The starting design is a 117-residue nanobody that sits against a mostly helical face of its target, an anti-sigma factor antagonist. Every structure and outcome here reflects a computed view of the interface, and none is a laboratory measurement.

Target sequence: MTDKKNGTTKEKLTFERKEASKGFVVLSLIGDLDMWTLPLAKERINGLVQEGKVKIVLDLERMNYIDSSGLGFFIGSLKKLRDAGGDLILINLNAYIYGIFKLIQLQHIIQTYDSLEEASKHF

Starting nanobody, numbered sequentially rather than by an antibody scheme: EVQLVESGGGLVQPGRSLTLSCAASGSTSGLYIMGWYRQAPGKQRELVAAIVEDLTYYADSVKGRFTISRDNAKNSIYLQMNSLRPEDTALYYCARRDLTDNFGTYWGQGTQVTVSS

Predicted structure:
């Protein structure tokens, strides 16, 4: 039985936004991406799309935890952004996240790079 | 529990086409990546194409010639292989990689594709 965390879910996942000179947005995800924080992450992507920002780089360096819901978020966000004429790129996967990606070979489906500089070449 | 059965392999002349099929049985719940791998004699197994939902990946060696597709009603994936070349000769495997917490991987037994005059 999964307990709902009232009033604390936003503290487990936070975001930092930076505009890039080439017209894409860098969004850092900090903390835990799971079934409880998923709505916060979806809201941020939806908000960017509503602003017309559909070329998004997610910086994953400071992610502490991800579950199957969080993996689904990456796939769902990629679909949403491509349907809107944009794309999703991931950067700075730490050893934990990269290990999960390698196990399921998700790095072949979603473009991943070691740096923002490299990612910027692929928009 | 999850079983994958490939079909559609055979002997074909260069420049011809084949369609491979992979029928899955067992659980269809959850998010998983389906893929086609191949292993030629003397070479390592390589990922040829993959699909999750409608998102696809192709190895550079097959881009523009091969197309992966999915039919959810038949719980099947397909690999349309056009403009076949002798270097496409290999044993082709269907694979499923679950995005569940156990990250399970399932393999079919493979189907042979031989491209030869």
């Amino acid at each position: 039985m999964t307990d709902k965390k009232n009033g604390t879910t936003k503290e487990k996942l936070t975001f930092e936004r930076k505009e890039a000179s080439k017209g894409f947005v860098v969004l850092s995800l900090i903390g835990d991406l799971d079934m409880w924080t998923l709505p916060l992450a979806k809201e941020r992507i939806n908000g960017l799309v509503q602003e017309g920002k559909v070329k998004i780089v997610l910086d994953l360096e400071r992610m502490n935890y991800i579950d199957s819901s969080g993996l689904g978020f990456f796939i769902g966000s990629l679909k949403k952004l491509r349907d809107a004429g944009g794309d999703l790129i991931l950067i700075n996967l730490n050893a934990y996240i990269y290990g999960i990606f390698k196990l399921i070979q998700l790095q072949h489906i979603i473009q991943t790079y070691d740096s923002l500089e490299e990612a910027s070449k692929h928009f | 529990e999850v079983q994958l059965v490939e079909s559609g392999g055979g002997l074909v002349q260069p420049g011809r086409s084949l369609t491979l099929s992979c029928a899955a049985s067992g659980s269809t719940s959850g998010l998983y990546i389906m893929g086609w791998y191949r292993q030629a004699p003397g070479k390592q197994r390589e990922l040829v194409a993959a699909i999750v939902e409608d998102l696809t990946y192709y190895a550079d060696s097959v881009k523009g010639r091969f197309t992966i597709s999915r039919d959810n009603a038949k719980n099947s994936i397909y690999l349309q292989m056009n403009s076949l070349r002798p270097e496409d000769t290999a044993l082709y495997y269907c694979a499923r990689r679950d995005l569940t917490d156990n990250f399970g991987t399932y393999w079919g037994q493979g189907t042979q594709v031989t491209v030869s005059s």

In the binder's CDR1 loop, L31 rests on target I75 and I33 on target L106. In CDR2, V52 and L55 together cover target I75, L78, K79 and I109, E53 and D54 form salt bridges with target K79, and Y57 leans on target H108. In CDR3, R97, L99 and F103 spread over target L71, I75, I100, L103, I104 and Q105. From the framework, Y37 hydrogen-bonds to target Q105 and L47 touches target H108. Each round mutates the working design, the best one found so far.

Round 1. What is your call on E53R with L55V: keep, cut, or indifferent?

Prediction: Cut; modelled binding worsens sharply. Binder E53 pairs with target K79 and binder L55 lies among target I75, L78, K79 and I109, but the variant cannot be placed reliably. Arginine may repel the lysine and valine may fall short of the patch, though the two effects cannot be separated.

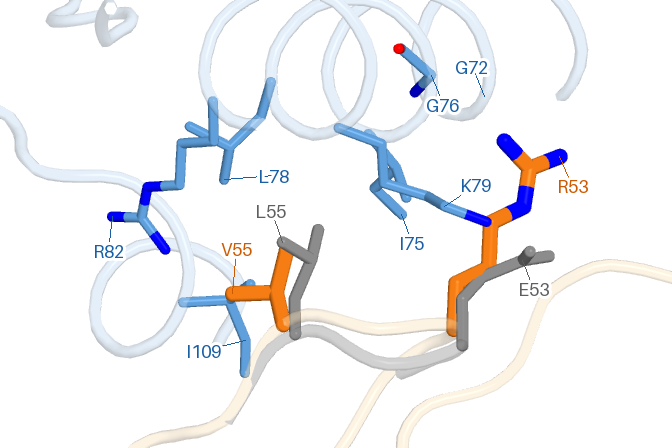
E53R and L55V overlaid on the earlier pose, with old side chains gray, new ones orange, and target residues including I75, L78, K79 and I109 blue. In every panel, a dashed line is a polar contact in that particular model; the text goes by what most predictions agree on, which may be fewer bonds.

Round 2. Is predicted binding worse or better with E53L?

Prediction: Better. This CDR2 position trades its salt bridge with target K79 for packing against I75 and K79. Leucine probably suits the nonpolar surface formed by the isoleucine and the lysine's hydrocarbon stem. Nearby, binder L55 loses target I75, and binder D54 comes close to the similarly charged target D83. E53L joins the working design.

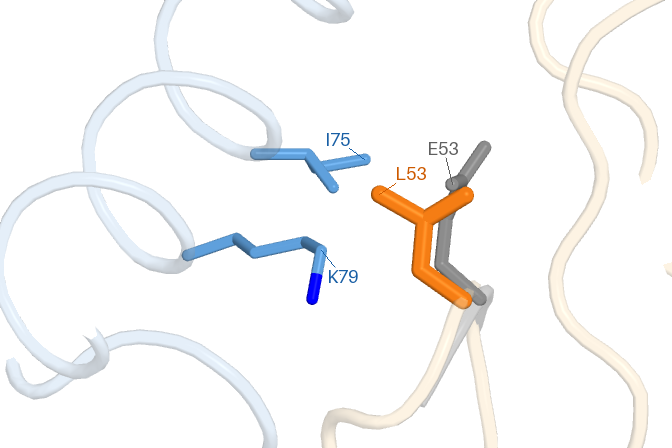
E53L beside target I75 and K79.

Round 3. Does G30S compromise binding relative to the working design?

Prediction: Yes, it is expected to compromise it badly. Neither residue at this CDR1 position holds a lasting contact with the target. Yet binder R97 loses a hydrogen bond to the backbone of target L103, and binder F103 loses target I100. Glycine may allow a loop shape that supports CDR3, but the contacts do not establish the link. G30 stays.

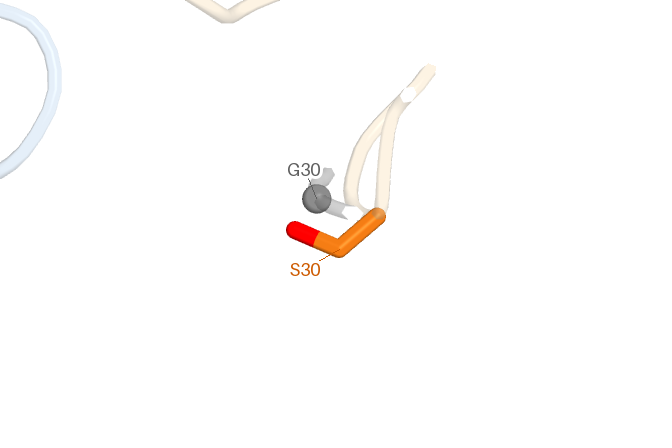
G30S, with no target residue near enough to draw.

Round 4. Keep, cut, or indifferent: where does F103V fall?

Prediction: Cut; computed binding is far weaker. The CDR3 phenylalanine nestles among target L71, I100, L103 and I104, whereas valine finds no stable partner. Valine is also hydrophobic, but it seems too short to span this patch.

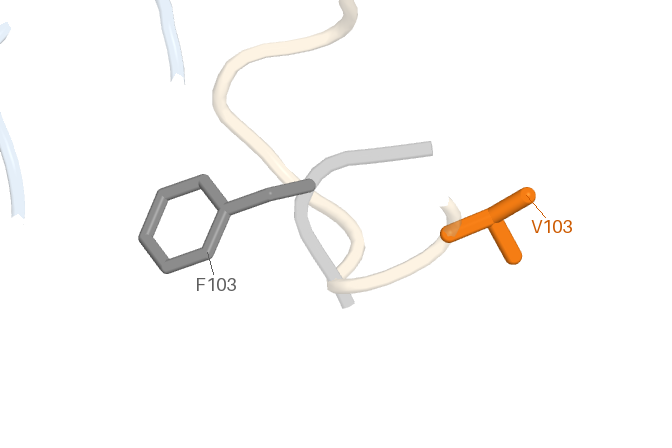
F103V with the earlier binder overlaid on the new pose and no target residue in drawing range.

Round 5. With R97N, is modelled binding worse or better?

Prediction: Better. Like arginine, asparagine at this CDR3 position hydrogen-bonds to the backbone of target L103 and touches target I104. It gives up target Q105, which binder L47 now meets. A compact, neutral side chain may supply the same hydrogen bond without holding a charge beside nonpolar residues. R97N is carried forward.

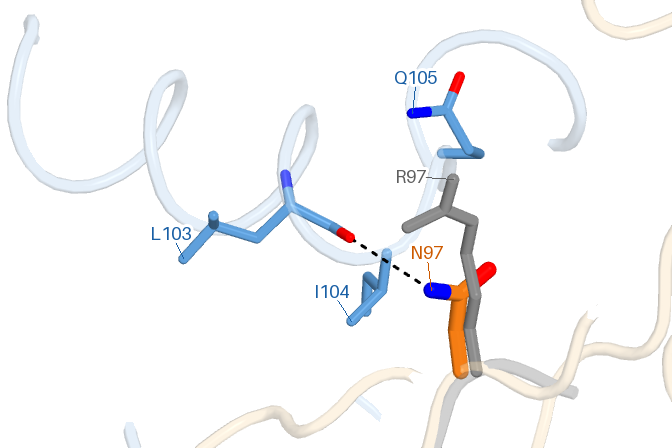
R97N with target L103, I104 and Q105.

Round 6. Does T56V set the working design back?

Prediction: No, it roughly matches it. Threonine and valine at this CDR2 position both only graze target I109, so replacing a hydroxyl with a methyl probably changes little at the interface. With no clear gain, T56 stays.

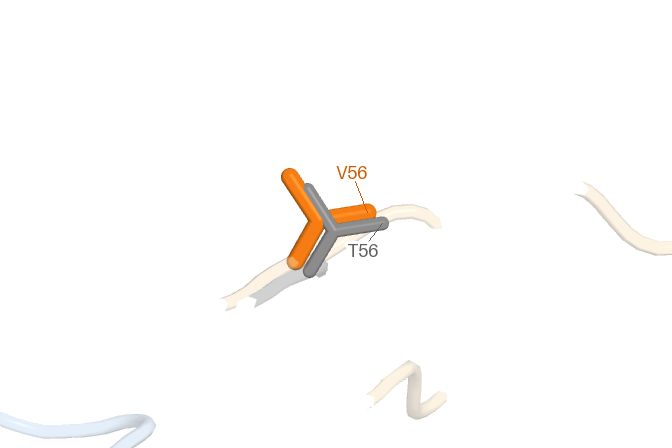
T56V, with no target residue close enough to show.

Round 7. Make a call on Y57E: keep, cut, or indifferent?

Prediction: Cut; expected binding drops steeply. The CDR2 tyrosine lies against target H108, and with glutamate no trustworthy arrangement of the complex emerges. A broad aromatic ring can pack against histidine in a way that a flexible, charged side chain apparently does not replace.

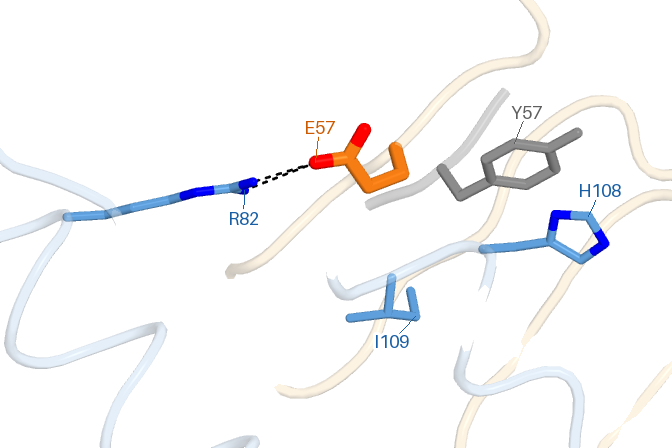
Y57E near target R82, H108 and I109.

Round 8. Is predicted binding worse or better with F103V, now that the binder carries N97?

Prediction: Much worse. Valine merely brushes target L103 and I104, where phenylalanine packs against both and also reaches L71 and I100. Binder L47 loses target Q105 as well. The apparent need for reach persists in this background, and F103 stays.

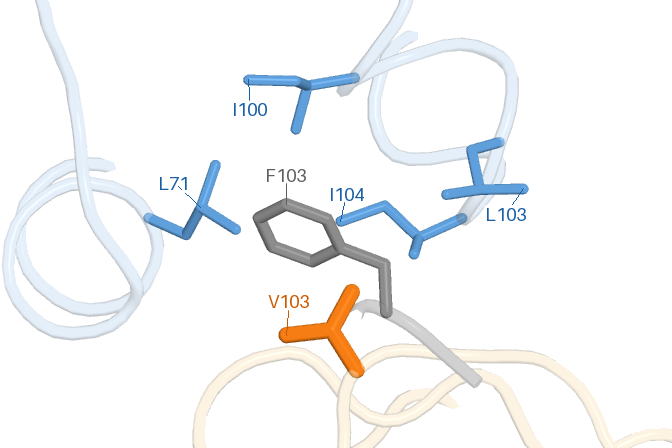
F103V with target L71, I100, L103 and I104.

Round 9. Does L55E compromise binding compared with the working design?

Prediction: Yes, the computed loss is severe. This CDR2 leucine fits against target L78, K79 and I109, while the glutamate variant has no dependable placement. Although the lysine offers an opposite charge, burying a carboxylate beside leucine and isoleucine is likely too costly. L55 is retained.

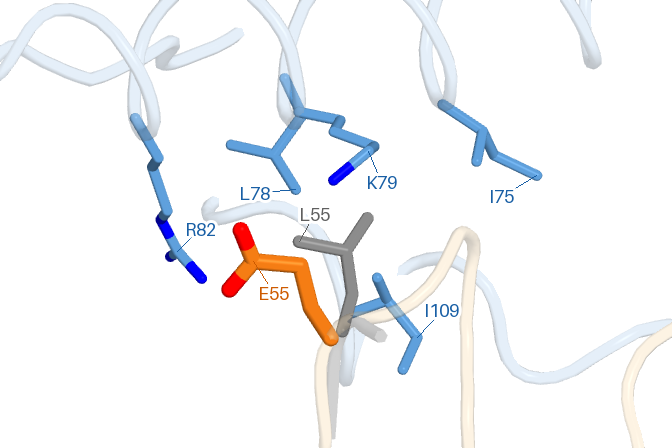
L55E overlaid on the earlier pose, with target I75, L78, K79, R82 and I109.

Round 10. What is your verdict on V52T: keep, cut, or indifferent?

Prediction: Cut; modelled binding worsens greatly. Both side chains at this CDR2 position touch target I75 and I109, so the contacts alone do not explain the drop. Threonine has nearly the shape of valine, but its hydroxyl may be stranded between the isoleucines without a hydrogen-bond partner.

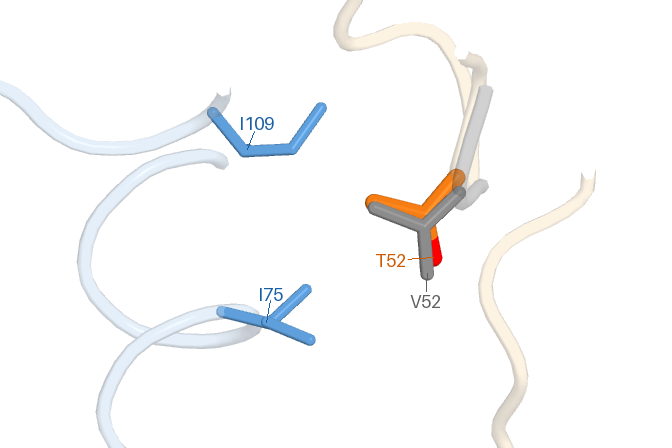
V52T with target I75 and I109.

Round 11. Does V52L make expected binding worse or better?

Prediction: Worse. Leucine keeps valine's contacts with target I75 and I109, but binder L53 loses target I75 and binder L47 loses target Q105. Binder D54 also moves away from the like charge of target D83, without rescuing the design. The extra bulk may nudge its neighbours out of place, and V52 stays.

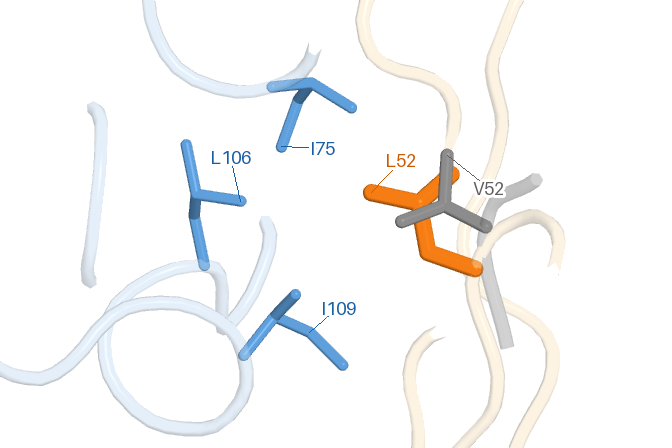
V52L with target I75, L106 and I109.

Round 12. Does L99S weaken the working design's hold on the target?

Prediction: Yes, it is predicted to weaken it greatly. The CDR3 leucine spans target L71 and I104, whereas serine reaches only I104. The small polar side chain probably leaves part of this hydrophobic surface uncovered. L99 remains.

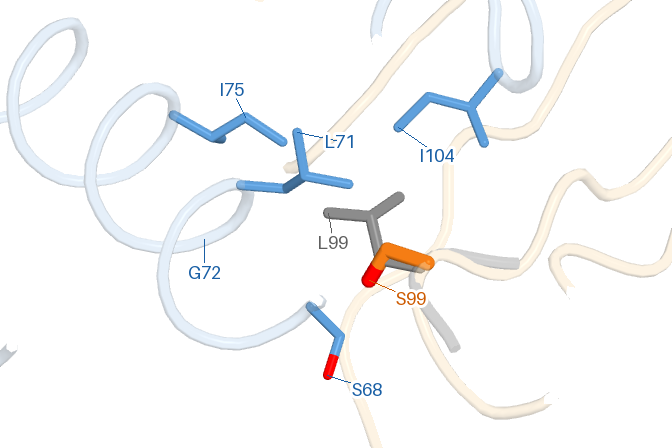
L99S with target S68, L71, G72, I75 and I104.

Round 13. How would you call L53F: keep, cut, or indifferent?

Prediction: Cut; computed binding worsens. Phenylalanine meets target I75 and K79 just as leucine does, so the contacts offer no clear cause. The larger, flat ring may simply fit this spot less neatly.

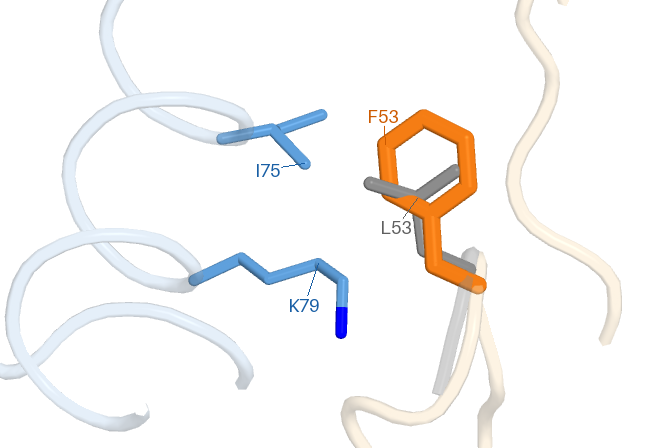
L53F beside target I75 and K79.

Round 14. Is modelled binding worse or better with L99R and T100Y together?

Prediction: Far worse. In CDR3, arginine keeps leucine's contact with target L71, adds G72 and hydrogen-bonds to the backbone of S68, but it lets go of target I104. Binder position 100 only skims target S68, before and after. Trading nonpolar packing for a charged group is a plausible cause, though the tyrosine may share the blame. Neither mutation is kept.

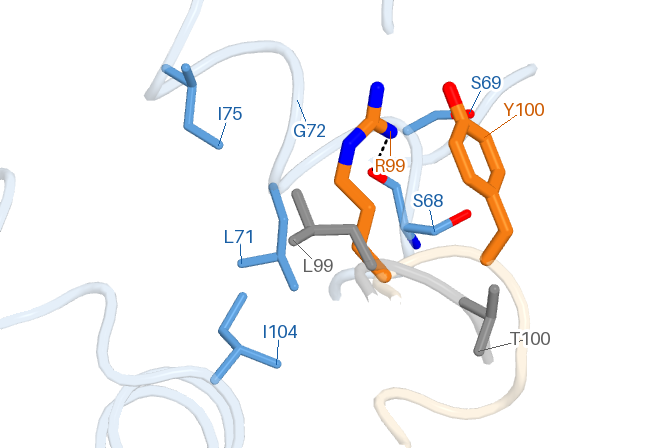
L99R and T100Y with target residues including S68, L71, G72 and I104.

Round 15. Do A50L and G104P together compromise binding relative to the working design?

Prediction: No, the pair is a predicted improvement. In CDR2, alanine hardly reaches target I109, while leucine settles against Q105, H108 and I109, and binder L47 gives up target Q105. Binder position 104, in CDR3, has no persistent target contact as glycine or proline. Leucine may fill a gap and proline may stiffen the loop, but neither can be credited alone. Both enter the working design.

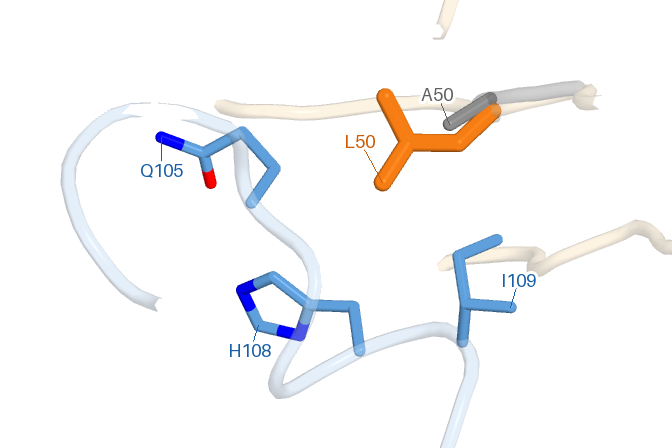
A50L with target Q105, H108 and I109.

Round 16. Give a call on D98Y: keep, cut, or indifferent?

Prediction: Indifferent; expected binding is essentially flat. Aspartate and tyrosine at this CDR3 position each make only glancing contact with target I104, so the ring seems to add little useful surface. Binder L31 loses target I75 with no evident net cost. The working design retains D98.

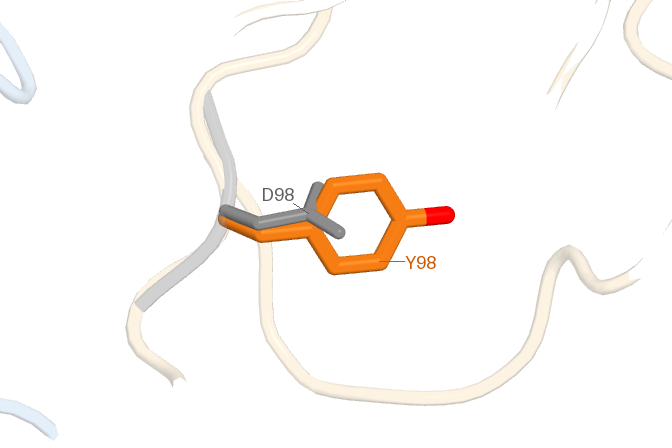
D98Y, with no target residue within drawing distance.

Round 17. Is predicted binding worse or better with L50V plus F103R?

Prediction: Worse. At binder position 50, valine holds target I109 but loses Q105 and H108. At binder position 103, arginine still lies along target I100, L103 and I104 but loses L71. Its long stem may partly stand in for the ring. Both positions shed contacts, so the decline cannot be assigned to either, and neither mutation is kept.

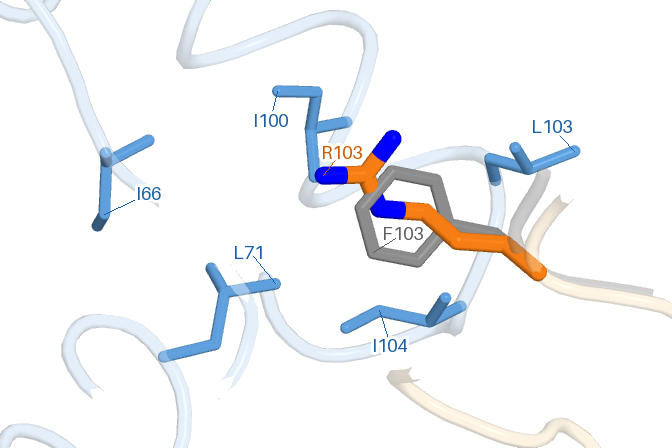
F103R with target I66, L71, I100, L103 and I104.

The best design overall carries A50L, E53L, R97N and G104P. It is predicted to bind far better than the starting nanobody, and its interface is modelled with confidence.

Final sequence: EVQLVESGGGLVQPGRSLTLSCAASGSTSGLYIMGWYRQAPGKQRELVALIVLDLTYYADSVKGRFTISRDNAKNSIYLQMNSLRPEDTALYYCARNDLTDNFPTYWGQGTQVTVSS

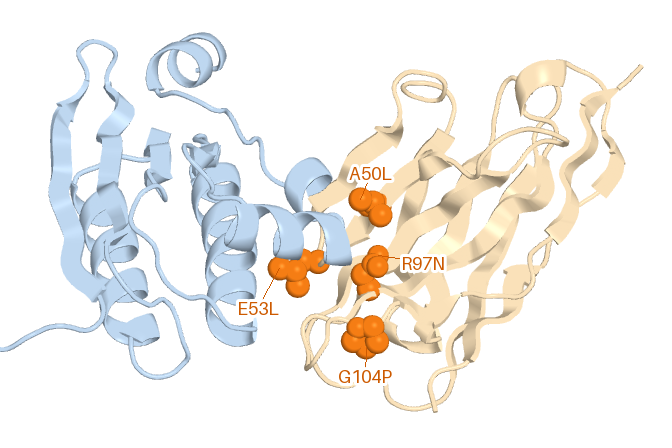
The whole final complex, with the target pale blue, the binder pale orange, and side chains that differ from the start as orange spheres.

The predictions favor a binder that covers this target's hydrophobic helical face with nonpolar side chains of closely matched size. Around target I75, L78, K79 and I109, that means valine at binder position 52 and leucines at 53 and 55, with binder D54 retaining a salt bridge to the lysine. Beside target H108, they favor binder Y57, along with binder L50 when paired with P104.

Around target L71, I100, L103 and I104, the preferred binder residues are leucine at 99, phenylalanine at 103, and a compact asparagine at 97 that hydrogen-bonds to the target backbone. Glycine is favored over serine at binder position 30 despite lacking a steady contact, while the mutations tried at peripheral positions 56 and 98 make little difference.

The predictions argue against polar or charged replacements in the binder's packing positions, as in V52T, L55E, Y57E and L99S. They also disfavor shrinking F103 to valine and adding bulk through V52L or L53F, which suggests that a hydrophobic side chain must also fit the space this target offers.